Side-chain substitutions in a minibinder against a Latilactobacillus DUF2969 protein

The target is a DUF2969 domain-containing protein from Latilactobacillus: MSKKEQRVEVTIDDITRNGQAMTSVKVGKNEVGVIVEDSAKRRFEATVEGTGQSIITKTHDDAVNELLREYHLHQG

The starting design is a minibinder of 90 residues: NNLPPGSERFIFDIKADKKETTAEVTVEDSDGIVRVYKFDFDPKKGTIKLRIFFKGRKIEEMILTEAEIFALDNSEAQIAFDLVLALLNQ

Predicted complex (target, then binder):
């Protein structure tokens, strides 16, 4: 079996959109979702691009991973 | 570099064949600081050799299970590894 190679670029950007601080997650040039912190409730809300699905996590890193899992499933 | 403040770029380079699977994850922040995580999978032992480079110098080398990687006090390594696993499973 020949060698399989993959190269993927993921960009995690802290941005402000319409006066709201958030994190943009991109694969290549495609924004796959955004993350907003709710500090008062100690949670993060990831919003999936396209569907608008909301995913709640306890950590920022988990929110990033959930967005990338959702992207991966749709590119499948 | 030209990354906006507070931004990070992850580049995943994954190579797999019947005998070996390796992944190299390069992370660069807006200050130009580069970290590299090299994962060499050992399918016979069910372990991963993780080498961590900071500014081009190896600062850590460990042989770990997946569970041990997710227990590291290094959230960036955990993110990198989780995404490596996701990419390997597509």

The site has two parts. One is a target strand running from K3 to D14, with which the binder's first strand pairs through backbone hydrogen bonds. Neighboring side chains on a strand point in opposite directions, so binder F10 and F12 meet the target's nonpolar V8, V10 and I12 on one face, while binder R9 and D13 form salt bridges with target E9 and R7 on the other. The second part is a helical stretch of the target, from D61 to H72, against which the binder's second helix lies.

All structures and effects on binding described here are computed, and none has been tested by experiment. Each trial makes its substitutions in the binder, starting from the best design so far.

Trial 1 applies A16Q, and binding to the target is predicted to stay about the same. Position 16, in the pairing strand, makes a backbone hydrogen bond to target K4 with either residue. The longer glutamine side chain appears to add nothing, and the starting design is kept.

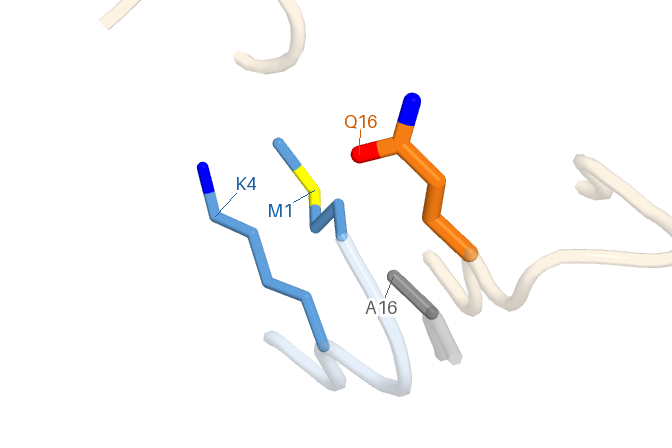
A16Q near target M1 and K4, with the old side chain in gray, the new one in orange and target residues in blue. In every panel, a dashed line is a polar contact in that particular model; a bond that most other predictions lack is treated as absent in the text.

In the E8M/I11P variant of trial 2, predicted binding is far weaker than in the best design so far. Both positions are in the pairing strand, where E8 bonds to the backbone of target I12 and I11 rests against target R7 and E9. The variant cannot be placed reliably on the target. Proline lacks an amide hydrogen and fits poorly in strands, which makes it the likely cause, although the substitutions are not tested separately.

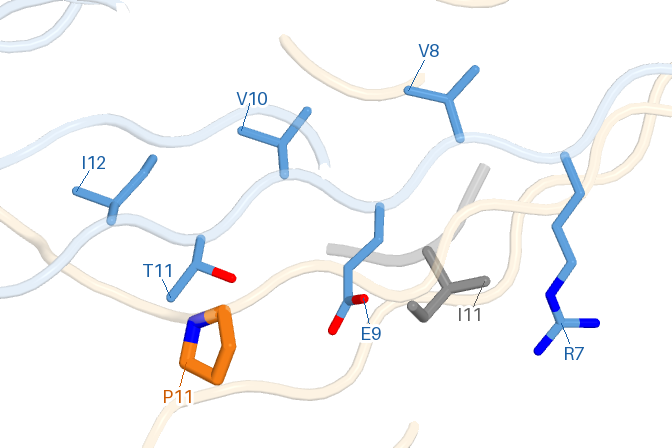
I11P beside target R7 through I12, with the variant laid onto the earlier design's pose.

The D17L variant of trial 3 is expected to bind more weakly than the best design so far. At this end of the pairing strand, aspartate and leucine alike only graze target K3, so the contacts do not explain the loss. A negative charge may simply suit the neighborhood of the target's lysines better.

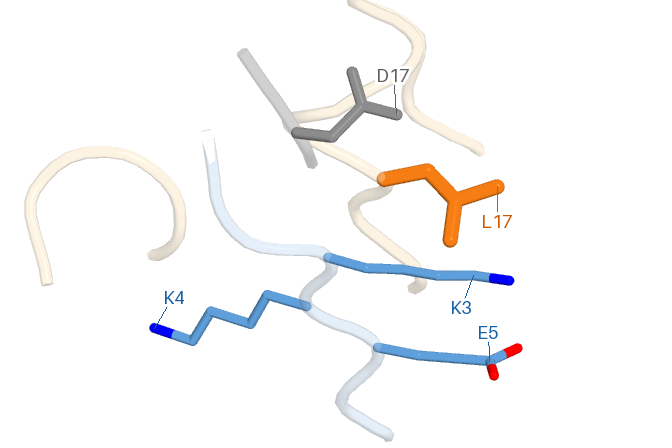
D17L near target K3, K4 and E5, with the old binder laid onto the new pose.

With D82T applied in trial 4, predicted binding is greatly enhanced. In the second helix, aspartate lies against target N65, hydrogen-bonds to it and forms a salt bridge with target R69, whereas threonine simply rests against R69. Elsewhere, binder I14 gains contact with target V8, F70 reaches target R69, and K18 bonds to the backbone of target S2, while K15 and L87 lose contact with target E5 and V8, respectively. Aspartate is costly to strip of water, so a neutral residue may let the surfaces settle together better, even at the price of a salt bridge. D82T is carried forward.

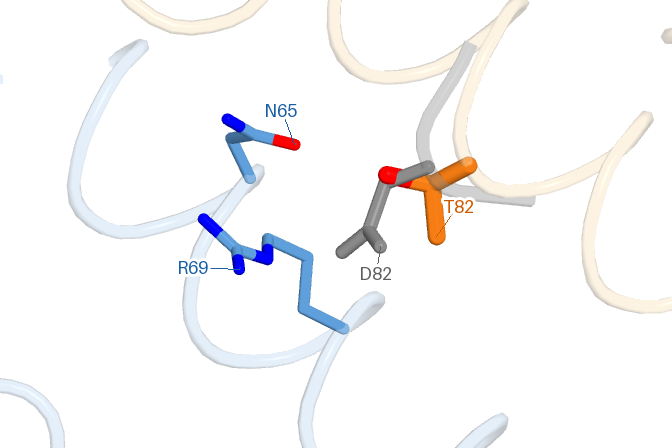
D82T beside target N65 and R69, with the old binder laid onto the new pose.

In the L87E variant of trial 5, modeled binding is weaker than in the best design so far. Leucine, in the second helix, lies across target K4, E5 and Q6. Glutamate trades this packing for a hydrogen bond to target K4 involving the backbone, and binder D13 ends up near the like-charged target E5. The polar contact apparently does not repay the lost packing.

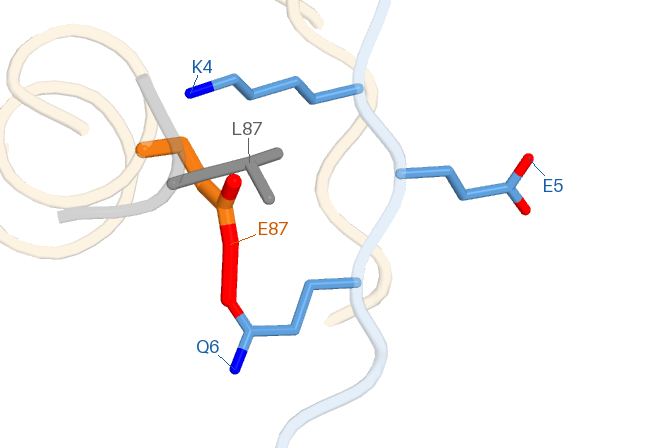
L87E beside target K4, E5 and Q6.

The D17N/F70L variant of trial 6 is predicted to show weaker binding than the best design so far. Asparagine touches target K3 as aspartate now does, but in the first helix, leucine scarcely reaches target R69, against which phenylalanine packs. Binder S75 also loses a hydrogen bond to target D62. Either the missing ring or, as with D17L, the missing charge could be responsible.

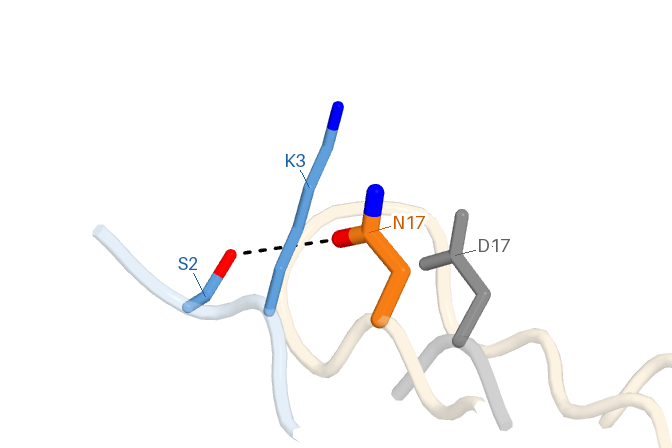
D17N beside target S2 and K3.

With F12W applied in trial 7, predicted binding is greatly reduced. In the middle of the pairing strand, tryptophan keeps the backbone bond to target V8 and the packing against target V10, and adds packing against V8. However, binder I14 loses its own contact with that valine, and D17 and K18 lose their hold on target K3 and S2. The larger ring probably crowds its neighbors and disturbs the pairing farther along.

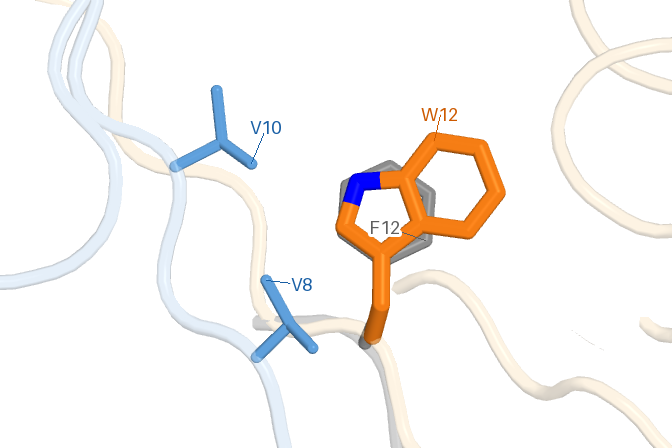
F12W beside target V8 and V10.

In the I14T/Q78N variant of trial 8, computed binding is far weaker than in the best design so far. I14 pairs with target Q6 and touches target V8, but threonine pairs with V8 instead, and binder E8 moves from target I12 to D14. The strand has thus slipped by two residues, and binder R9 loses its salt bridge to target E9. In the second helix, the shorter N78 gives up the hydrogen bond to target N65. Neither substitution can be blamed alone.

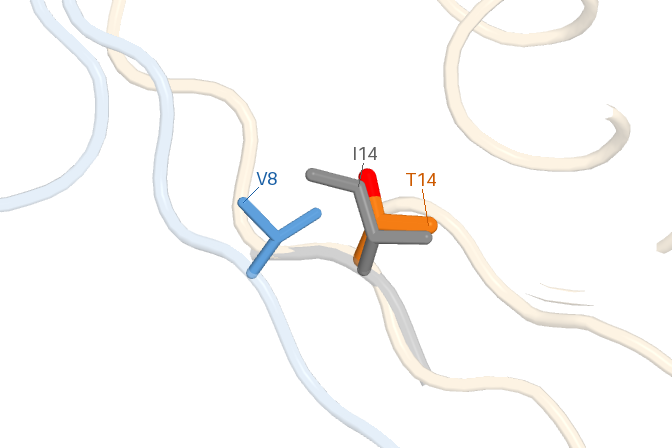
I14T beside target V8, with the old binder laid onto the new pose.

The K19L/I79N variant of trial 9 is expected to bind far more strongly than the best design so far. In the second helix, I79 lies against target N65 and L68. Asparagine keeps the L68 contact and hydrogen-bonds to N65, and binder T82 now engages both residues in the same way. Binder Q78 exchanges its bond to target N65 for one involving the backbone. In the loop, L19 largely gives up lysine's contact with target S2. Supplying polar partners for the N65 amide is a plausible source of the gain, although neither substitution is isolated. Both are carried forward with D82T.

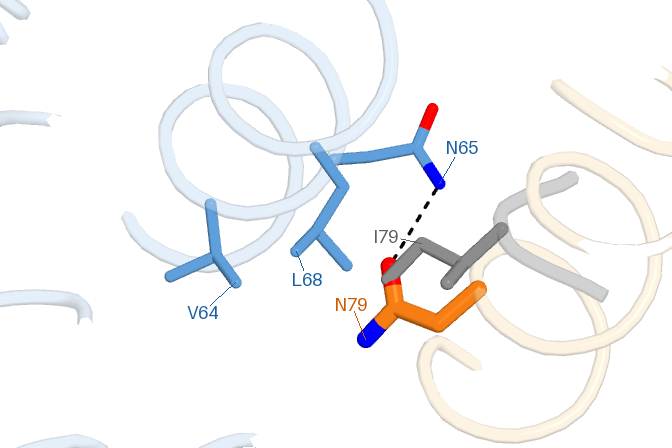
I79N beside target V64, N65 and L68.

With G6H/E8R applied in trial 10, predicted binding falls sharply. G6, in the loop before the pairing strand, makes a backbone hydrogen bond with target D14, whereas histidine only leans against it. R8 keeps the backbone bond to target I12, but binder S7 loses its bond to target D13. This end of the pairing seems to fray, whether from the bulk at position 6 or the charge reversal at position 8.

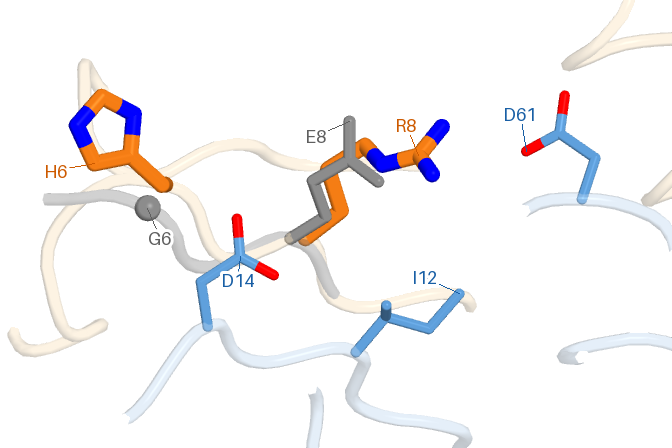
G6H and E8R with target I12, D14 and D61.

In the R9I variant of trial 11, modeled binding is weaker than in the best design so far. Isoleucine still touches target E9 across the paired strands but cannot form arginine's salt bridge, and the bridge from binder D13 to target R7 also disappears. Although isoleucine generally suits strands, complementary charge appears to matter more here.

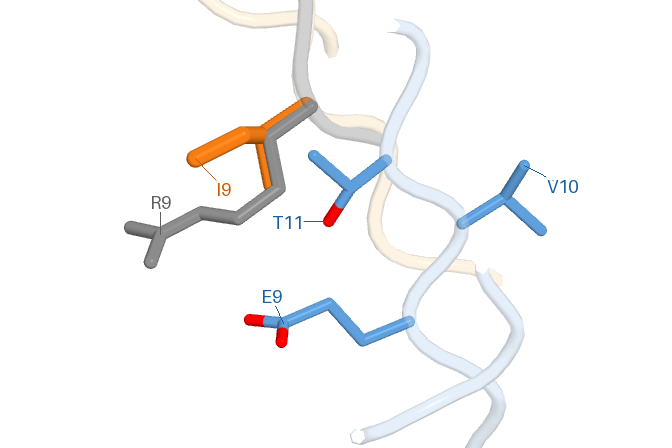
R9I beside target E9, V10 and T11.

The F12Y variant of trial 12 is predicted to bind more weakly than the best design so far. Tyrosine retains the backbone bond to target V8 and the contact with target V10, so the local contacts offer no explanation. Its hydroxyl may be poorly accommodated among the valines, consistent with the larger loss for the bulkier tryptophan.

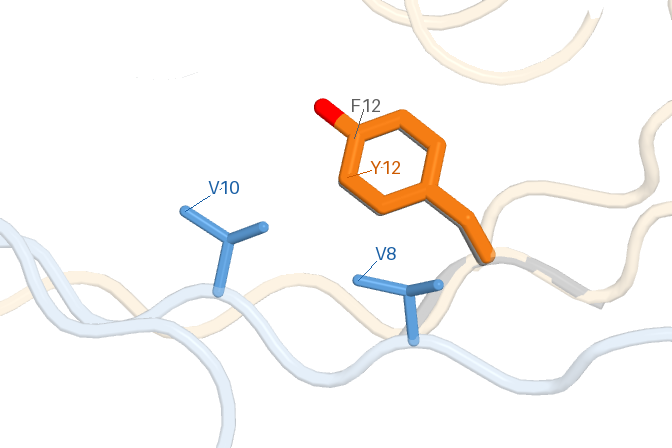
F12Y beside target V8 and V10.

With I11R/A16G applied in trial 13, binding is expected to be much reduced. Arginine abandons isoleucine's packing against target R7 and only brushes target E9, while glycine loses the backbone bond to target K4. Repulsion from R7 and a more flexible strand may both contribute. Since glutamine is tolerated at position 16, that position may need backbone stability more than a particular side chain.

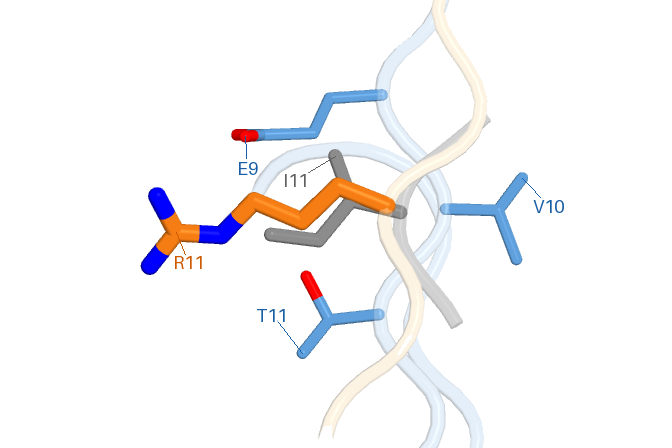
I11R near target E9, V10 and T11, with the old binder laid onto the new pose.

In the G6K/F10L variant of trial 14, predicted binding is weaker than in the best design so far. Lysine preserves the backbone bond to target D14, so that bond does not require glycine. Leucine preserves the backbone bond to target V10 but loses phenylalanine's packing against target I12. That lost nonpolar contact is a reasonable suspect, though G6K may share the cost.

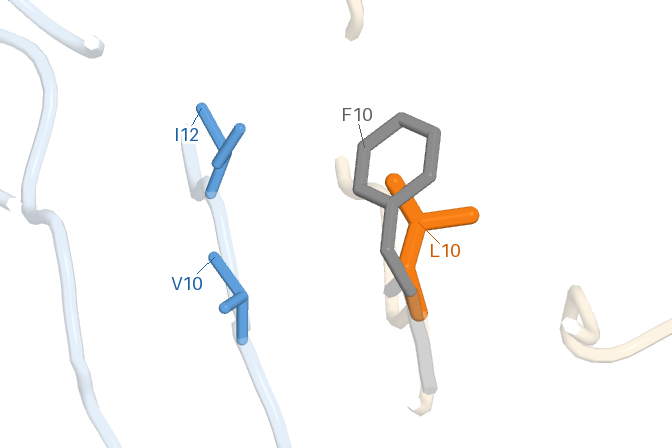
F10L beside target V10 and I12.

The S7A/K18G variant of trial 15 is expected to show far weaker binding than the best design so far. Alanine touches target D13 but has no hydroxyl to hydrogen-bond with it, and neighboring G6 loses its bond to target D14. In the loop after the strand, glycine keeps the backbone bond to target S2 but not the packing. Removing a positive charge near target K4 apparently cannot offset loosening both ends of the pairing.

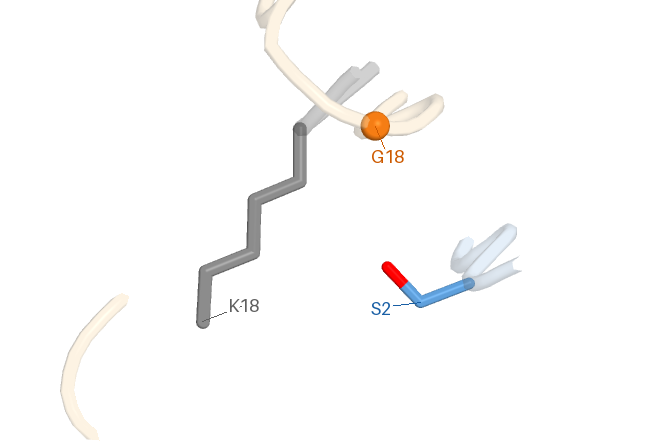
K18G beside target S2, with the old binder laid onto the new pose.

With I14Y/K15D applied in trial 16, predicted binding is greatly reduced. In the pairing strand, I14 bonds to the backbone of target Q6 and K15 lies against target E5. The variant has no dependable modeled position, so any explanation is tentative: tyrosine may be too large, and aspartate would face a like charge in E5.

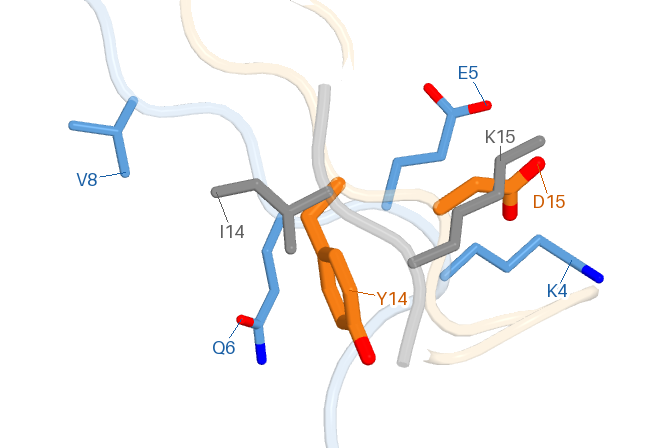
I14Y and K15D with target K4, E5, Q6 and V8.

In the I14Y/K18L variant of trial 17, computed binding is far weaker than in the best design so far. Tyrosine keeps the backbone bond to target Q6 and presses against target K4 and Q6, but the binder shifts. Leucine loses lysine's contacts with target S2 and finds no lasting replacement. The two I14Y variants together cast suspicion on the large ring, though each carries a second change.

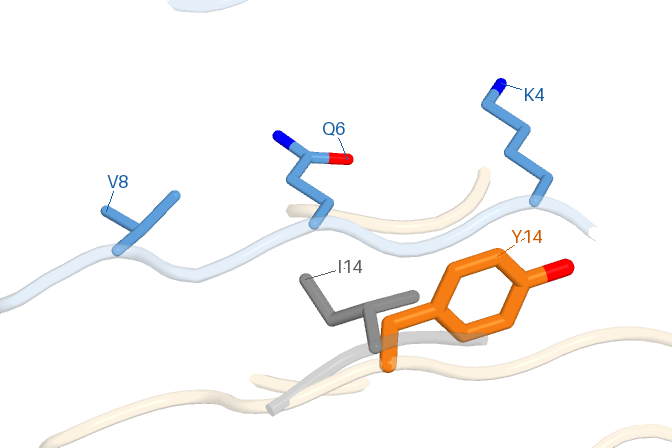
I14Y beside target K4, Q6 and V8.

The F10V variant of trial 18 is predicted to bind more weakly than the best design so far. Like leucine, valine maintains the backbone bond to target V10 but falls short of target I12. Because this substitution is made alone, it supports the inference that position 10 needs the reach of phenylalanine as well as its nonpolar character.

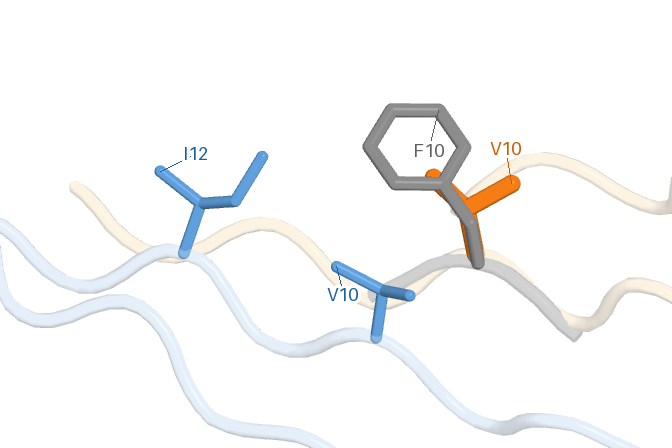
F10V beside target V10 and I12.

With F70V/Q90M applied in trial 19, predicted binding drops steeply. F70, in the first helix, rests against target N65 in the best design so far, whereas valine makes no consistent contact. At the binder's C terminus, methionine lies against target H72 in place of glutamine's hydrogen bond to target K4, which involves the backbone. The outcome agrees with the F70L variant in suggesting a role for the ring, but neither trial isolates it.

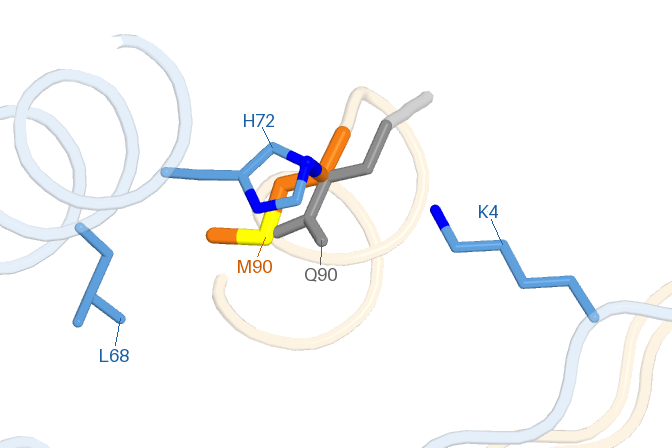
Q90M with target K4, L68 and H72, with the old binder laid onto the new pose.

The best design overall is the K19L/I79N/D82T variant from trial 9. Its interface is modeled with confidence, and it is predicted to bind far more strongly than the starting design.

Its sequence is: NNLPPGSERFIFDIKADKLETTAEVTVEDSDGIVRVYKFDFDPKKGTIKLRIFFKGRKIEEMILTEAEIFALDNSEAQNAFTLVLALLNQ

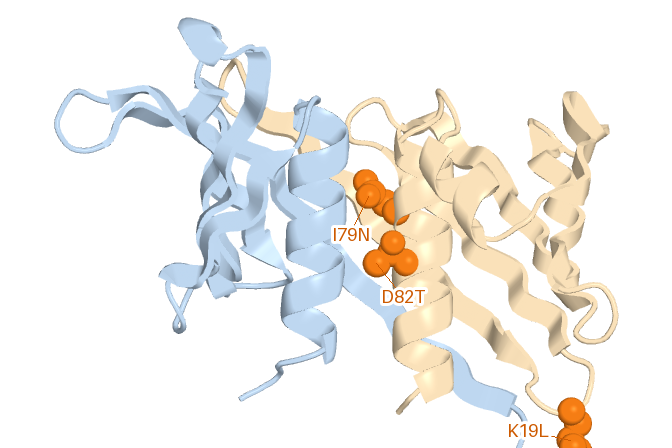
The final complex, with the target in pale blue, the binder in pale orange and the side chains that differ from the start as orange spheres.

The predictions favor a binder whose residues 6 to 18 pair with the target backbone all the way from D14 to S2. On the nonpolar face, they favor phenylalanine at binder positions 10 and 12, against target I12 and V10, and probably isoleucine at 14. On the other face, they favor arginine at 9 opposite target E9 and aspartate at 17 near target K3, with less direct support for binder S7, I11, D13 and K15. Position 16 accepts alanine or glutamine.

Against the target helix, the predictions favor compact, neutral polar side chains around target N65: threonine at binder position 82 and, tested only together with K19L, asparagine at 79. Nonpolar packing by binder L87, and probably F70, flanks these contacts. The choices they disfavor are acidic residues at 82 and 87, smaller side chains at 10, larger or more polar rings at 12, and loss of the charge at 9 or 17. From combined substitutions only, they also argue against proline or glycine within the pairing strand and against threonine or tyrosine at 14.